Client: The target is an RloB domain-containing protein from Corynebacterium, possibly just one domain of it: MRSLFGIVVEGETEKRYFGMEYFHEPSVKVMVNPGKPNDPPALARAADALIEELKRGGELRSGDQIWVVLDADDWADAQLEEVFRWSQERREKGDRGVGLCIPQFEYWLLLHFEDGRGVGTKAEVLHRLERYLPGYRKNVPLFFTEEDIKAAVGRARARVPEEFCTLADLDAAIGRGTASTTVHFLVERMVQSLTDARALPQ

The starting design is a 76-residue minibinder: MKVLDEFLEVLEELKGKSEKEIFEKLRKDAEKIYDIVKELAENLVKRGELDENIPIDTHVEMFYPELLKEARKAQQ

Predicted complex (target, then binder):
Amino acid sequence: MRSLFGIVVEGETEKRYFGMEYFHEPSVKVMVNPGKPNDPPALARAADALIEELKRGGELRSGDQIWVVLDADDWADAQLEEVFRWSQERREKGDRGVGLCIPQFEYWLLLHFEDGRGVGTKAEVLHRLERYLPGYRKNVPLFFTEEDIKAAVGRARARVPEEFCTLADLDAAIGRGTASTTVHFLVERMVQSLTDARALPQ
Amino acid sequence: MKVLDEFLEVLEELKGKSEKEIFEKLRKDAEKIYDIVKELAENLVKRGELDENIPIDTHVEMFYPELLKEARKAQQ
Repeated sequence: MRSLFGIVVEGETEKRYFGMEYFHEPSVKVMVNPGKPNDPPALARAADALIEELKRGGELRSGDQIWVVLDADDWADAQLEEVFRWSQERREKGDRGVGLCIPQFEYWLLLHFEDGRGVGTKAEVLHRLERYLPGYRKNVPLFFTEEDIKAAVGRARARVPEEFCTLADLDAAIGRGTASTTVHFLVERMVQSLTDARALPQ
Repeated sequence: MKVLDEFLEVLEELKGKSEKEIFEKLRKDAEKIYDIVKELAENLVKRGELDENIPIDTHVEMFYPELLKEARKAQQ
């Protein structure tokens, strides 16, 4: 039995995160594709290309997960909305998700260390994160235990307990003026799949 | 070479520690360790012991699994 996570990411930090040893398991396939270009509509197109490639190879199954992970950054609402619309398109195979990081993916990294209260700007997030990851901007590997990852999921879930179908619902519930993320819904699914795979007789 | 001694010192600091402690050390000293590993990789490429056609950052990334493997041997 094989689980598949196809993850289209904006940058190298996301690629390093989802490429960590923890996520490596023979029966849990994680494919991390960079979006180039990396604007939200381009990321949605890259996700469609990945889906079509998997379909042509006969590799896409019911229940497989295809996610776009991106920063809220300075993108126009219409661009972000394209990714949410992409995620709501009905398909026979491949559940679709959006991992939005507000303001950026580094906030998700911060949640591995702390509750992440009192930050909202990119500079504030990076300043706090450097207390735990000195030299982060020097492109060094990431190291998190399963306990660290589960704690980050718990911290994010406490702030954002349910997924949003649209950008408007997200704005109504949490807004974008305070740091937040929905990436934990993806990571929680991955953790569950890894846990299930590792419990099976090999 | 002096950088090899620095690398071995890093390894000795990690031995006998829990996974949590190892990761905390790797994160705390991340820039220092990266610089040591990069200099070591560069010296090995210059000496013909590593493939010069592979990007230096790829060589550096490959050292970390080996560092962890060696550090973890003391966990048994």

Consultant: All structures and binding effects here are computational predictions, with no experimental measurements behind them.

Client: The first design is K20→S + F23→M + E31→D, all in the binder's second helix. F23 rests against the target's F143, F144 and T145, while K20 grazes T145 and E31 grazes G135. Would this variant lose its grip?

Consultant: Yes, its predicted grip loosens sharply, and no reliable bound arrangement emerges. Losing the aromatic ring beside the target's phenylalanines is a plausible cause, but the mutations come together, so none can be singled out. The starting design stays as the baseline.

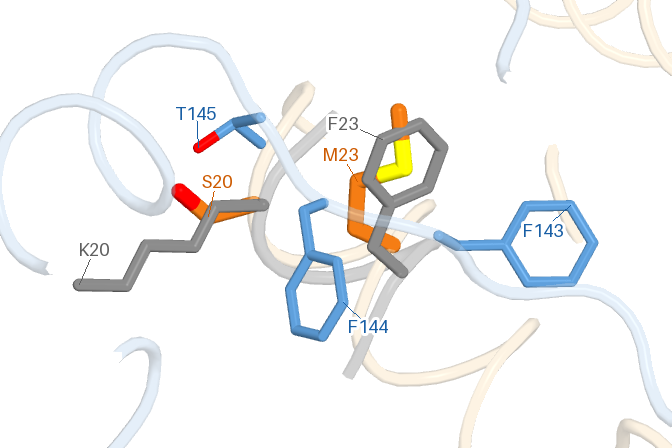
F23→M and K20→S near the target's F143, F144 and T145, with old side chains in gray, new ones in orange and target residues in blue. Each close-up shows one of several predicted models, with close polar atoms joined by dashes; the text follows the consensus of the predictions, so the two can differ.

Client: L68, in the third helix, lightly touches the target's E21 and F143. How does L68→M compare with the baseline?

Consultant: It probably matches it in predicted binding. Methionine settles against both residues, and the binder's A30, I33 and P65 gain contacts with the target's P141, F143 and H24, respectively. However, the binder's Y64 comes off F143. The packing seems to be redistributed without net benefit, so L68 stays.

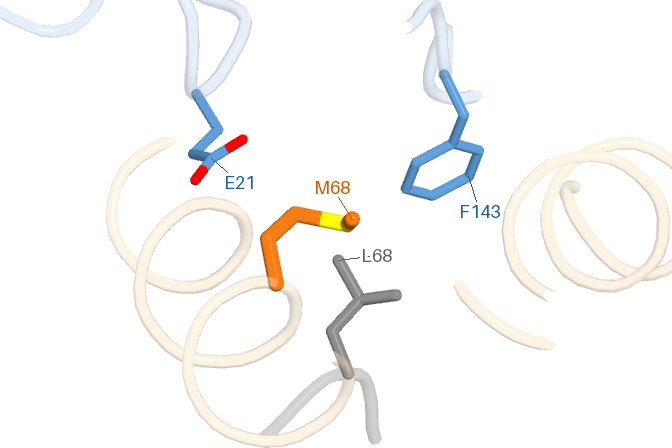
L68→M beside the target's E21 and F143.

Client: F23 lies against the target's F143, F144 and T145. Does F23→Y alone gain or lose affinity?

Consultant: It loses predicted affinity. Tyrosine keeps that packing and adds a hydrogen bond to the target's E21, but the binder's E19 loses contact with T145. Perhaps accommodating the hydroxyl shifts the helix or costs more in lost hydration than the bond repays. F23 is retained.

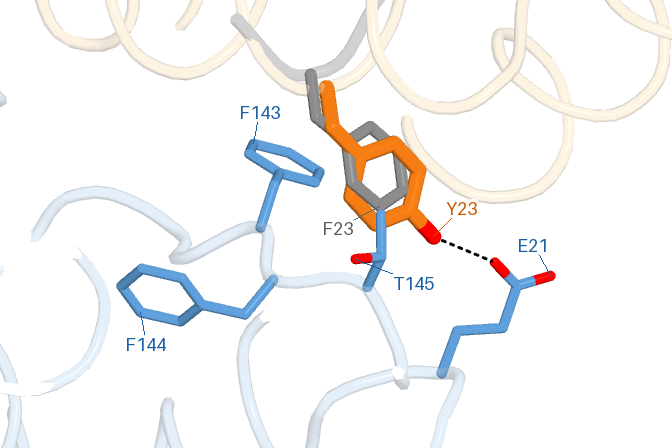
F23→Y with the target's E21, F143, F144 and T145.

Client: E19, in the second helix, leans on the target's T145. Is E19→H enhancing, neutral or detrimental?

Consultant: Strongly detrimental in the prediction, with no trustworthy placement of the binder. Histidine replaces a flexible acid with a mostly neutral ring, so either shape or charge could matter. The modest original contact hardly explains so large an effect.

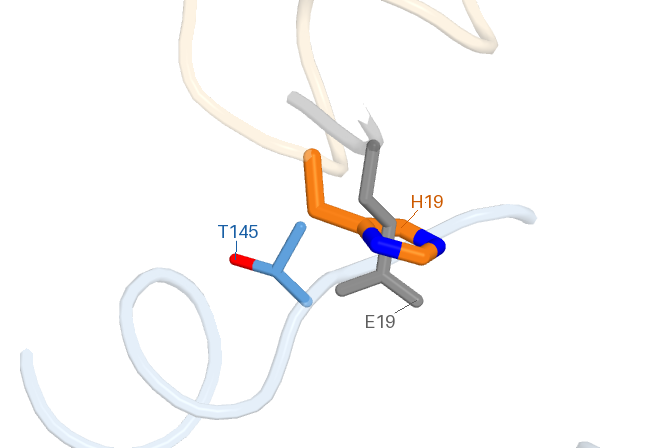
E19→H near the target's T145, with the variant laid onto the earlier design's pose.

Client: Give me a call on E19→Q + K28→Y + E31→D: keep, cut or indifferent? E19 meets the target's T145, while K28 and E31, along the same helix, just reach P134 and G135, respectively.

Consultant: Cut; predicted binding worsens greatly, and the model cannot settle on a complex. The design removes two charges and shortens an acidic side chain. Any of these changes might disturb how the helix meets the target's loops.

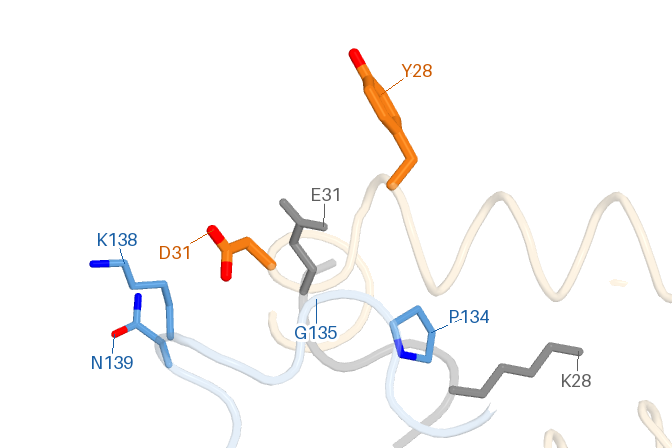
E31→D and K28→Y near the target's P134, G135, K138 and N139.

Client: Next is K28→R + A30→G + F63→L. K28 skims the target's P134, A30 skims V140, and F63, in the third helix, has no persistent target contact. Is this an improvement?

Consultant: Yes, a predicted improvement, and it becomes the baseline. R28 lightly touches the target's R131 as well as P134, G30 still skims V140, and L63 makes no lasting contact. Arginine offers more reach and hydrogen-bonding options, and glycine might let the helix sit closer to the loop. The contacts change little, though, and the credit belongs to the combination.

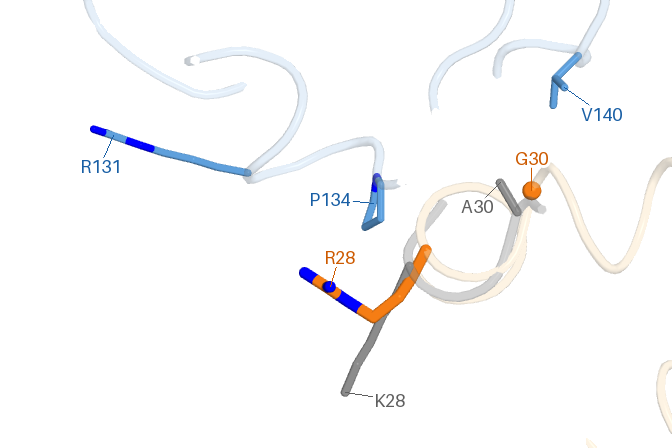
K28→R and A30→G with the target's R131, P134 and V140.

Client: Y64, in the third helix, sits against the target's P141 and F143. Would Y64→F lose grip relative to this new baseline?

Consultant: Yes, the modelled grip loosens a great deal. Phenylalanine keeps both contacts and the binder's L68 now meets F143, while its Y34 leaves the target's V140. Only a hydroxyl is removed, so that group may help position the ring or support the binder's fold. The contacts don't account for the size of the loss.

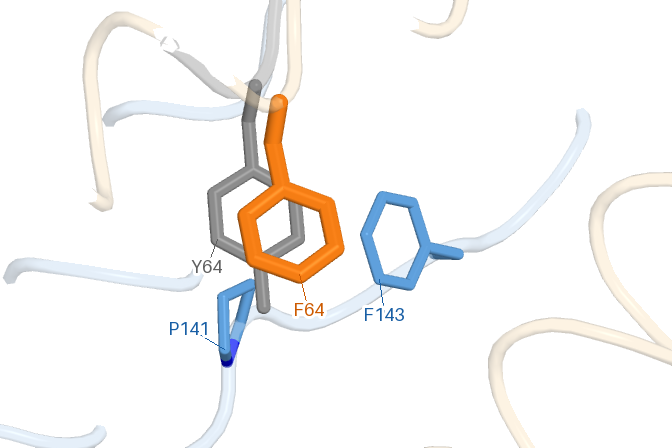
Y64→F against the target's P141 and F143.

Client: V10, in the first helix, has no stable contact with the target. Evaluate V10→I against the baseline.

Consultant: Predicted binding is about level. Isoleucine also stays clear of the target, although the binder's Y34 loses its contact with the target's P141. A slightly larger hydrophobic residue seems tolerable here, but it isn't carried forward.

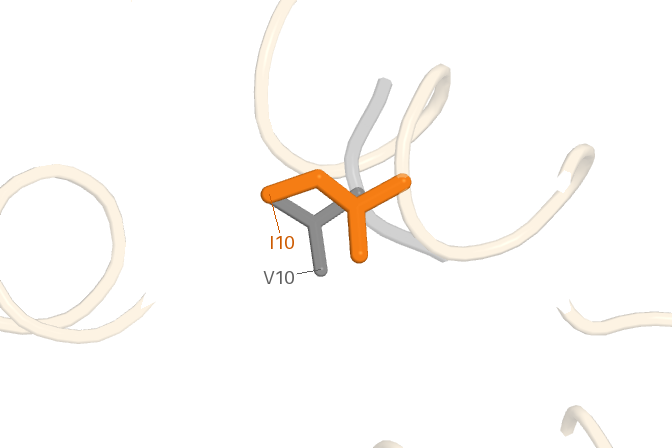
V10→I, with no target residue close enough to be drawn.

Client: N43, in the second helix, also lacks a consistent target contact. Does N43→V gain or lose affinity?

Consultant: Neither; predicted affinity is roughly conserved. Valine makes no lasting contact, and the binder's Y34 again slips off the target's P141. This position is probably too far from the interface for its polarity to matter much. N43 stays.

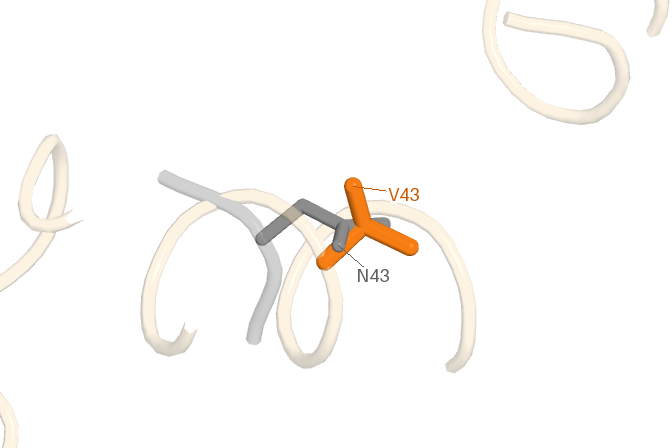
N43→V, with no target residue near enough to be shown.

Client: How would you classify L26→H + R28→K + Y64→N? L26, in the second helix, presses on the target's F143, R28 brushes R131 and P134, and Y64 covers P141 and F143.

Consultant: Severely detrimental to predicted binding, with no dependable docking. Both L26 and Y64 give way to more polar side chains, which would plausibly leave the target's F143 poorly covered. The return to lysine at 28 could contribute too, and the effects can't be separated.

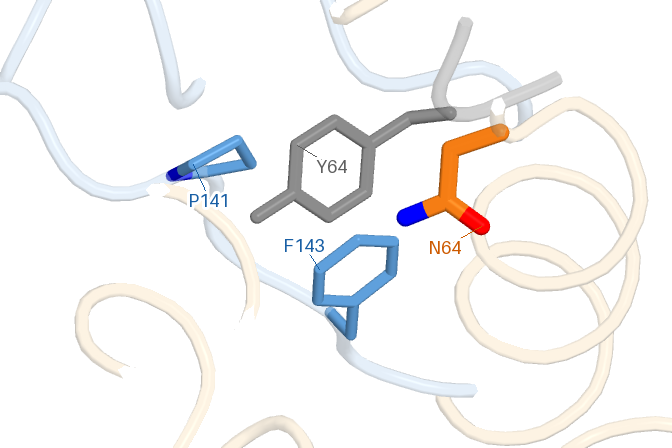
Y64→N near the target's P141 and F143, with the variant laid onto the earlier design's pose.

Client: What is your call on Y64→M alone, replacing the ring that meets the target's P141 and F143?

Consultant: Cut; computed binding falls steeply, and the binder's placement becomes uncertain. Methionine is hydrophobic but has neither a flat ring nor a hydroxyl. Since phenylalanine also fares badly, the position seems to need tyrosine's particular combination of the two.

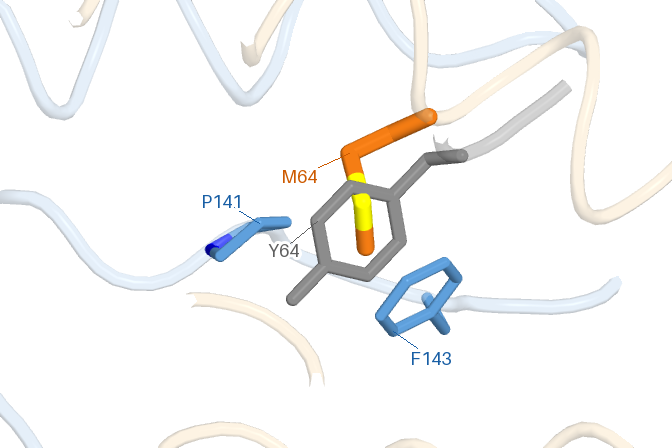
Y64→M beside the target's P141 and F143.

Client: In the baseline, Y34 of the second helix lies along the target's N139, V140 and P141. Does Y34→L improve binding?

Consultant: No, it is a large predicted regression, leaving no credible bound pose. Leucine is shorter and branched, and probably can't span this stretch of loop as a broad aromatic ring does. The missing hydroxyl may matter as well.

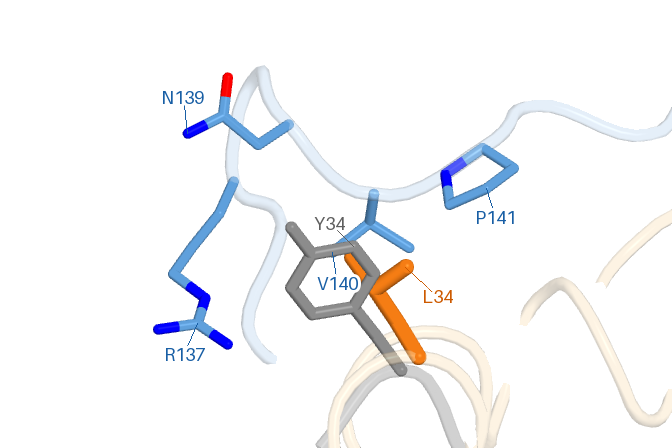
Y34→L near the target's R137, N139, V140 and P141, with the variant laid onto the earlier design's pose.

Client: R28 makes only glancing contact with the target's R131 and P134. Would R28→V lose grip?

Consultant: Yes, the expected grip is much weaker. Valine still grazes P134 but no longer reaches R131. Elsewhere, the binder's Y34 gains contact with the target's R137, and its E19 loses T145. A long, positively charged side chain seems better suited here, and valine is also a poor helix former.

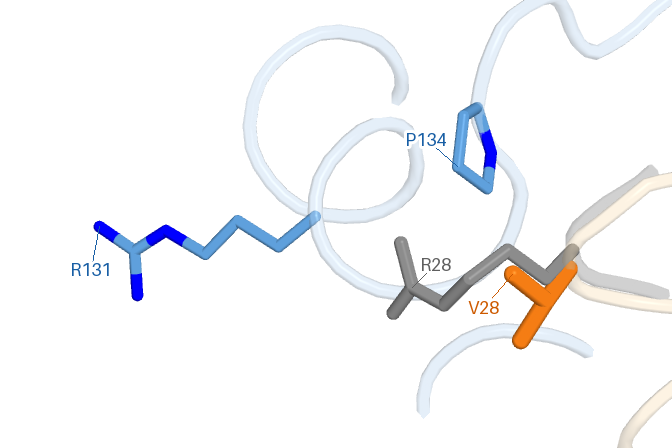
R28→V with the target's R131 and P134.

Client: Evaluate E19→M + F23→M + D35→A, all in the second helix. E19 contacts the target's T145, F23 meets F143, F144 and T145, and D35 forms a salt bridge with R137.

Consultant: It probably underperforms the baseline by a wide margin, with no convincing complex predicted. A salt bridge, an aromatic ring and another negative charge disappear together. Both designs containing F23→M fare badly, which casts suspicion on it, but neither isolates it.

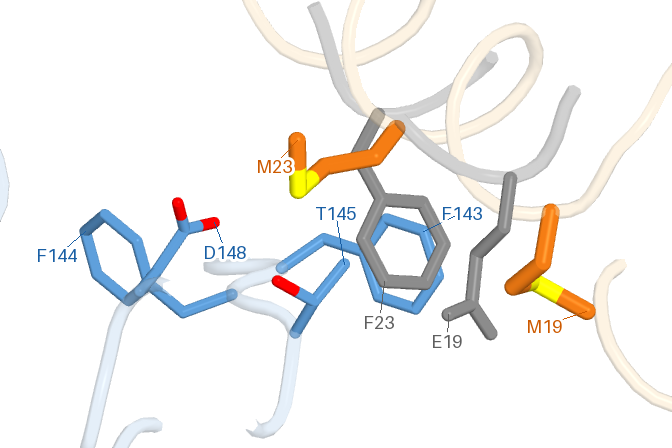
F23→M and E19→M near the target's F143, F144, T145 and D148.

Client: G30 is just within reach of the target's V140. Does G30→E gain or lose affinity?

Consultant: It loses much of its predicted affinity, and no reliable pose remains. Both alanine and glycine are accommodated here, which suggests a tight space. Glutamate would probably crowd the loop and push a charge against a nonpolar surface.

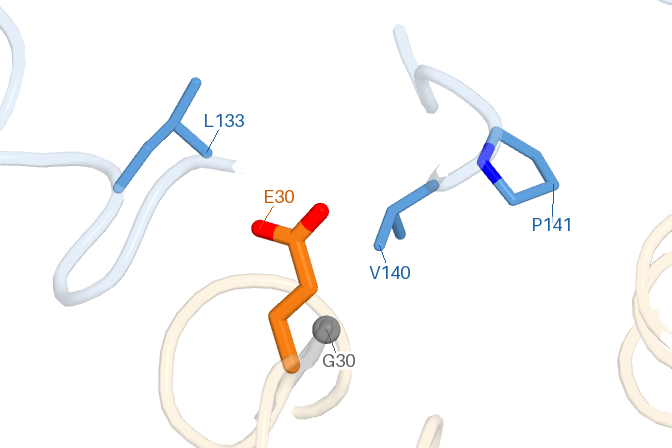
G30→E near the target's L133, V140 and P141.

Client: P65, in the third helix, makes no sustained contact with the target. Is P65→V enhancing, neutral or detrimental?

Consultant: Enhancing, according to the prediction, and it becomes the baseline. Valine makes no sustained contact either, and the binder's Y34 loses its touch on the target's P141, so the contacts don't explain the gain. Replacing proline restores a backbone NH, which might steady the helix next to the binder's Y64.

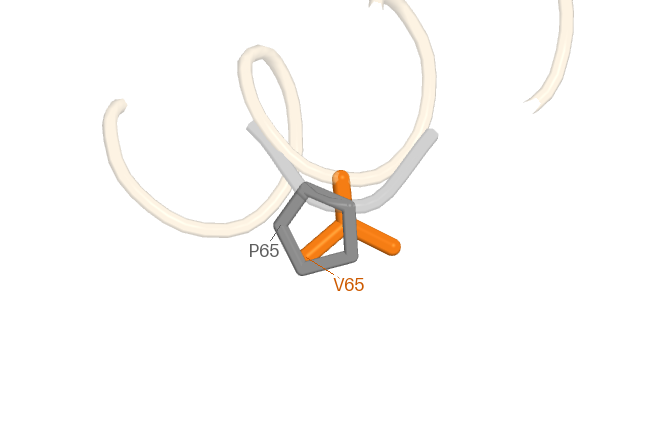
P65→V, with no target residue close enough to appear.

Client: What is your call on E19→Q + F23→E + E31→F? In this baseline, E19 grazes the target's T145 and F23 lies against F143, F144 and T145. E31 rests on G135 and R137, forming a salt bridge with the latter.

Consultant: Cut; predicted binding is far worse, with no well-defined complex. The design puts a charge against the target's phenylalanines and removes an acidic partner of R137. Both look unfavorable, though their shares, and that of E19→Q, are unknown.

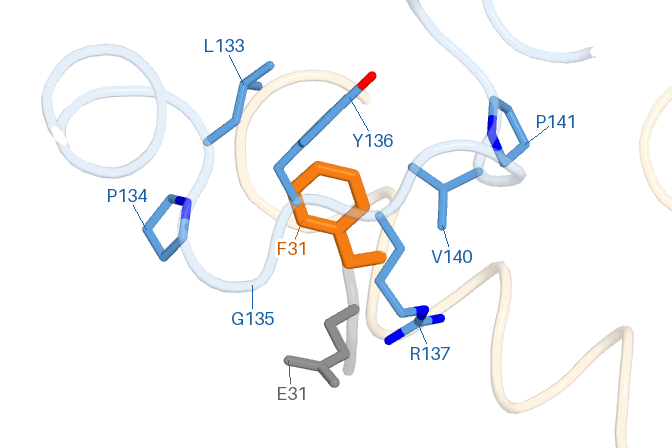
E31→F near the target's loop residues L133, P134, G135, Y136, R137, V140 and P141.

Client: Which design is best overall?

Consultant: The one carrying K28→R + A30→G + F63→L + P65→V. Its predicted binding is far better than the starting design's, and its interface is modelled with confidence.

Its sequence is: MKVLDEFLEVLEELKGKSEKEIFEKLRRDGEKIYDIVKELAENLVKRGELDENIPIDTHVEMLYVELLKEARKAQQ

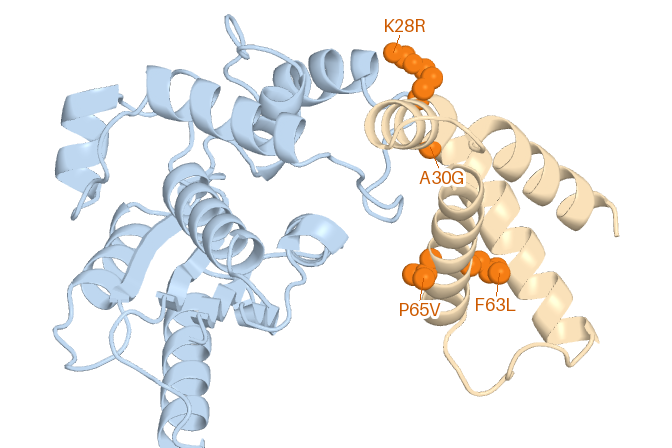
The whole final complex, with the target in pale blue, the binder in pale orange and side chains that differ from the start as orange spheres.

Client: What does this target want from a binder?

Consultant: The predictions favor hydrophobic cover for the target's loop around P141 and F143, supplied by the binder's F23, L26 and Y64. Phenylalanine is preferred over tyrosine at 23, while tyrosine is strongly preferred over phenylalanine or methionine at 64. The binder's Y34 adds a broad ring along the target's R137, N139 and V140.

Charged side chains surround that patch. The binder's R27 packs against the target's F113, L133, F143 and F144, hydrogen-bonds to the F143 backbone and pairs with D148. The binder's R28 hydrogen-bonds to the backbone of the target's R131, its E31 and D35 pair with R137, and its R72 pairs with E21. R27 and R72 are never varied, so their importance is inferred from contacts alone.

The predictions also favor keeping glutamate at binder position 19, a tiny residue at 30 and valine over proline at 65. They argue against shortening R28, replacing the interface aromatics, putting polar side chains against the target's F143 or stripping away the acids facing its R137.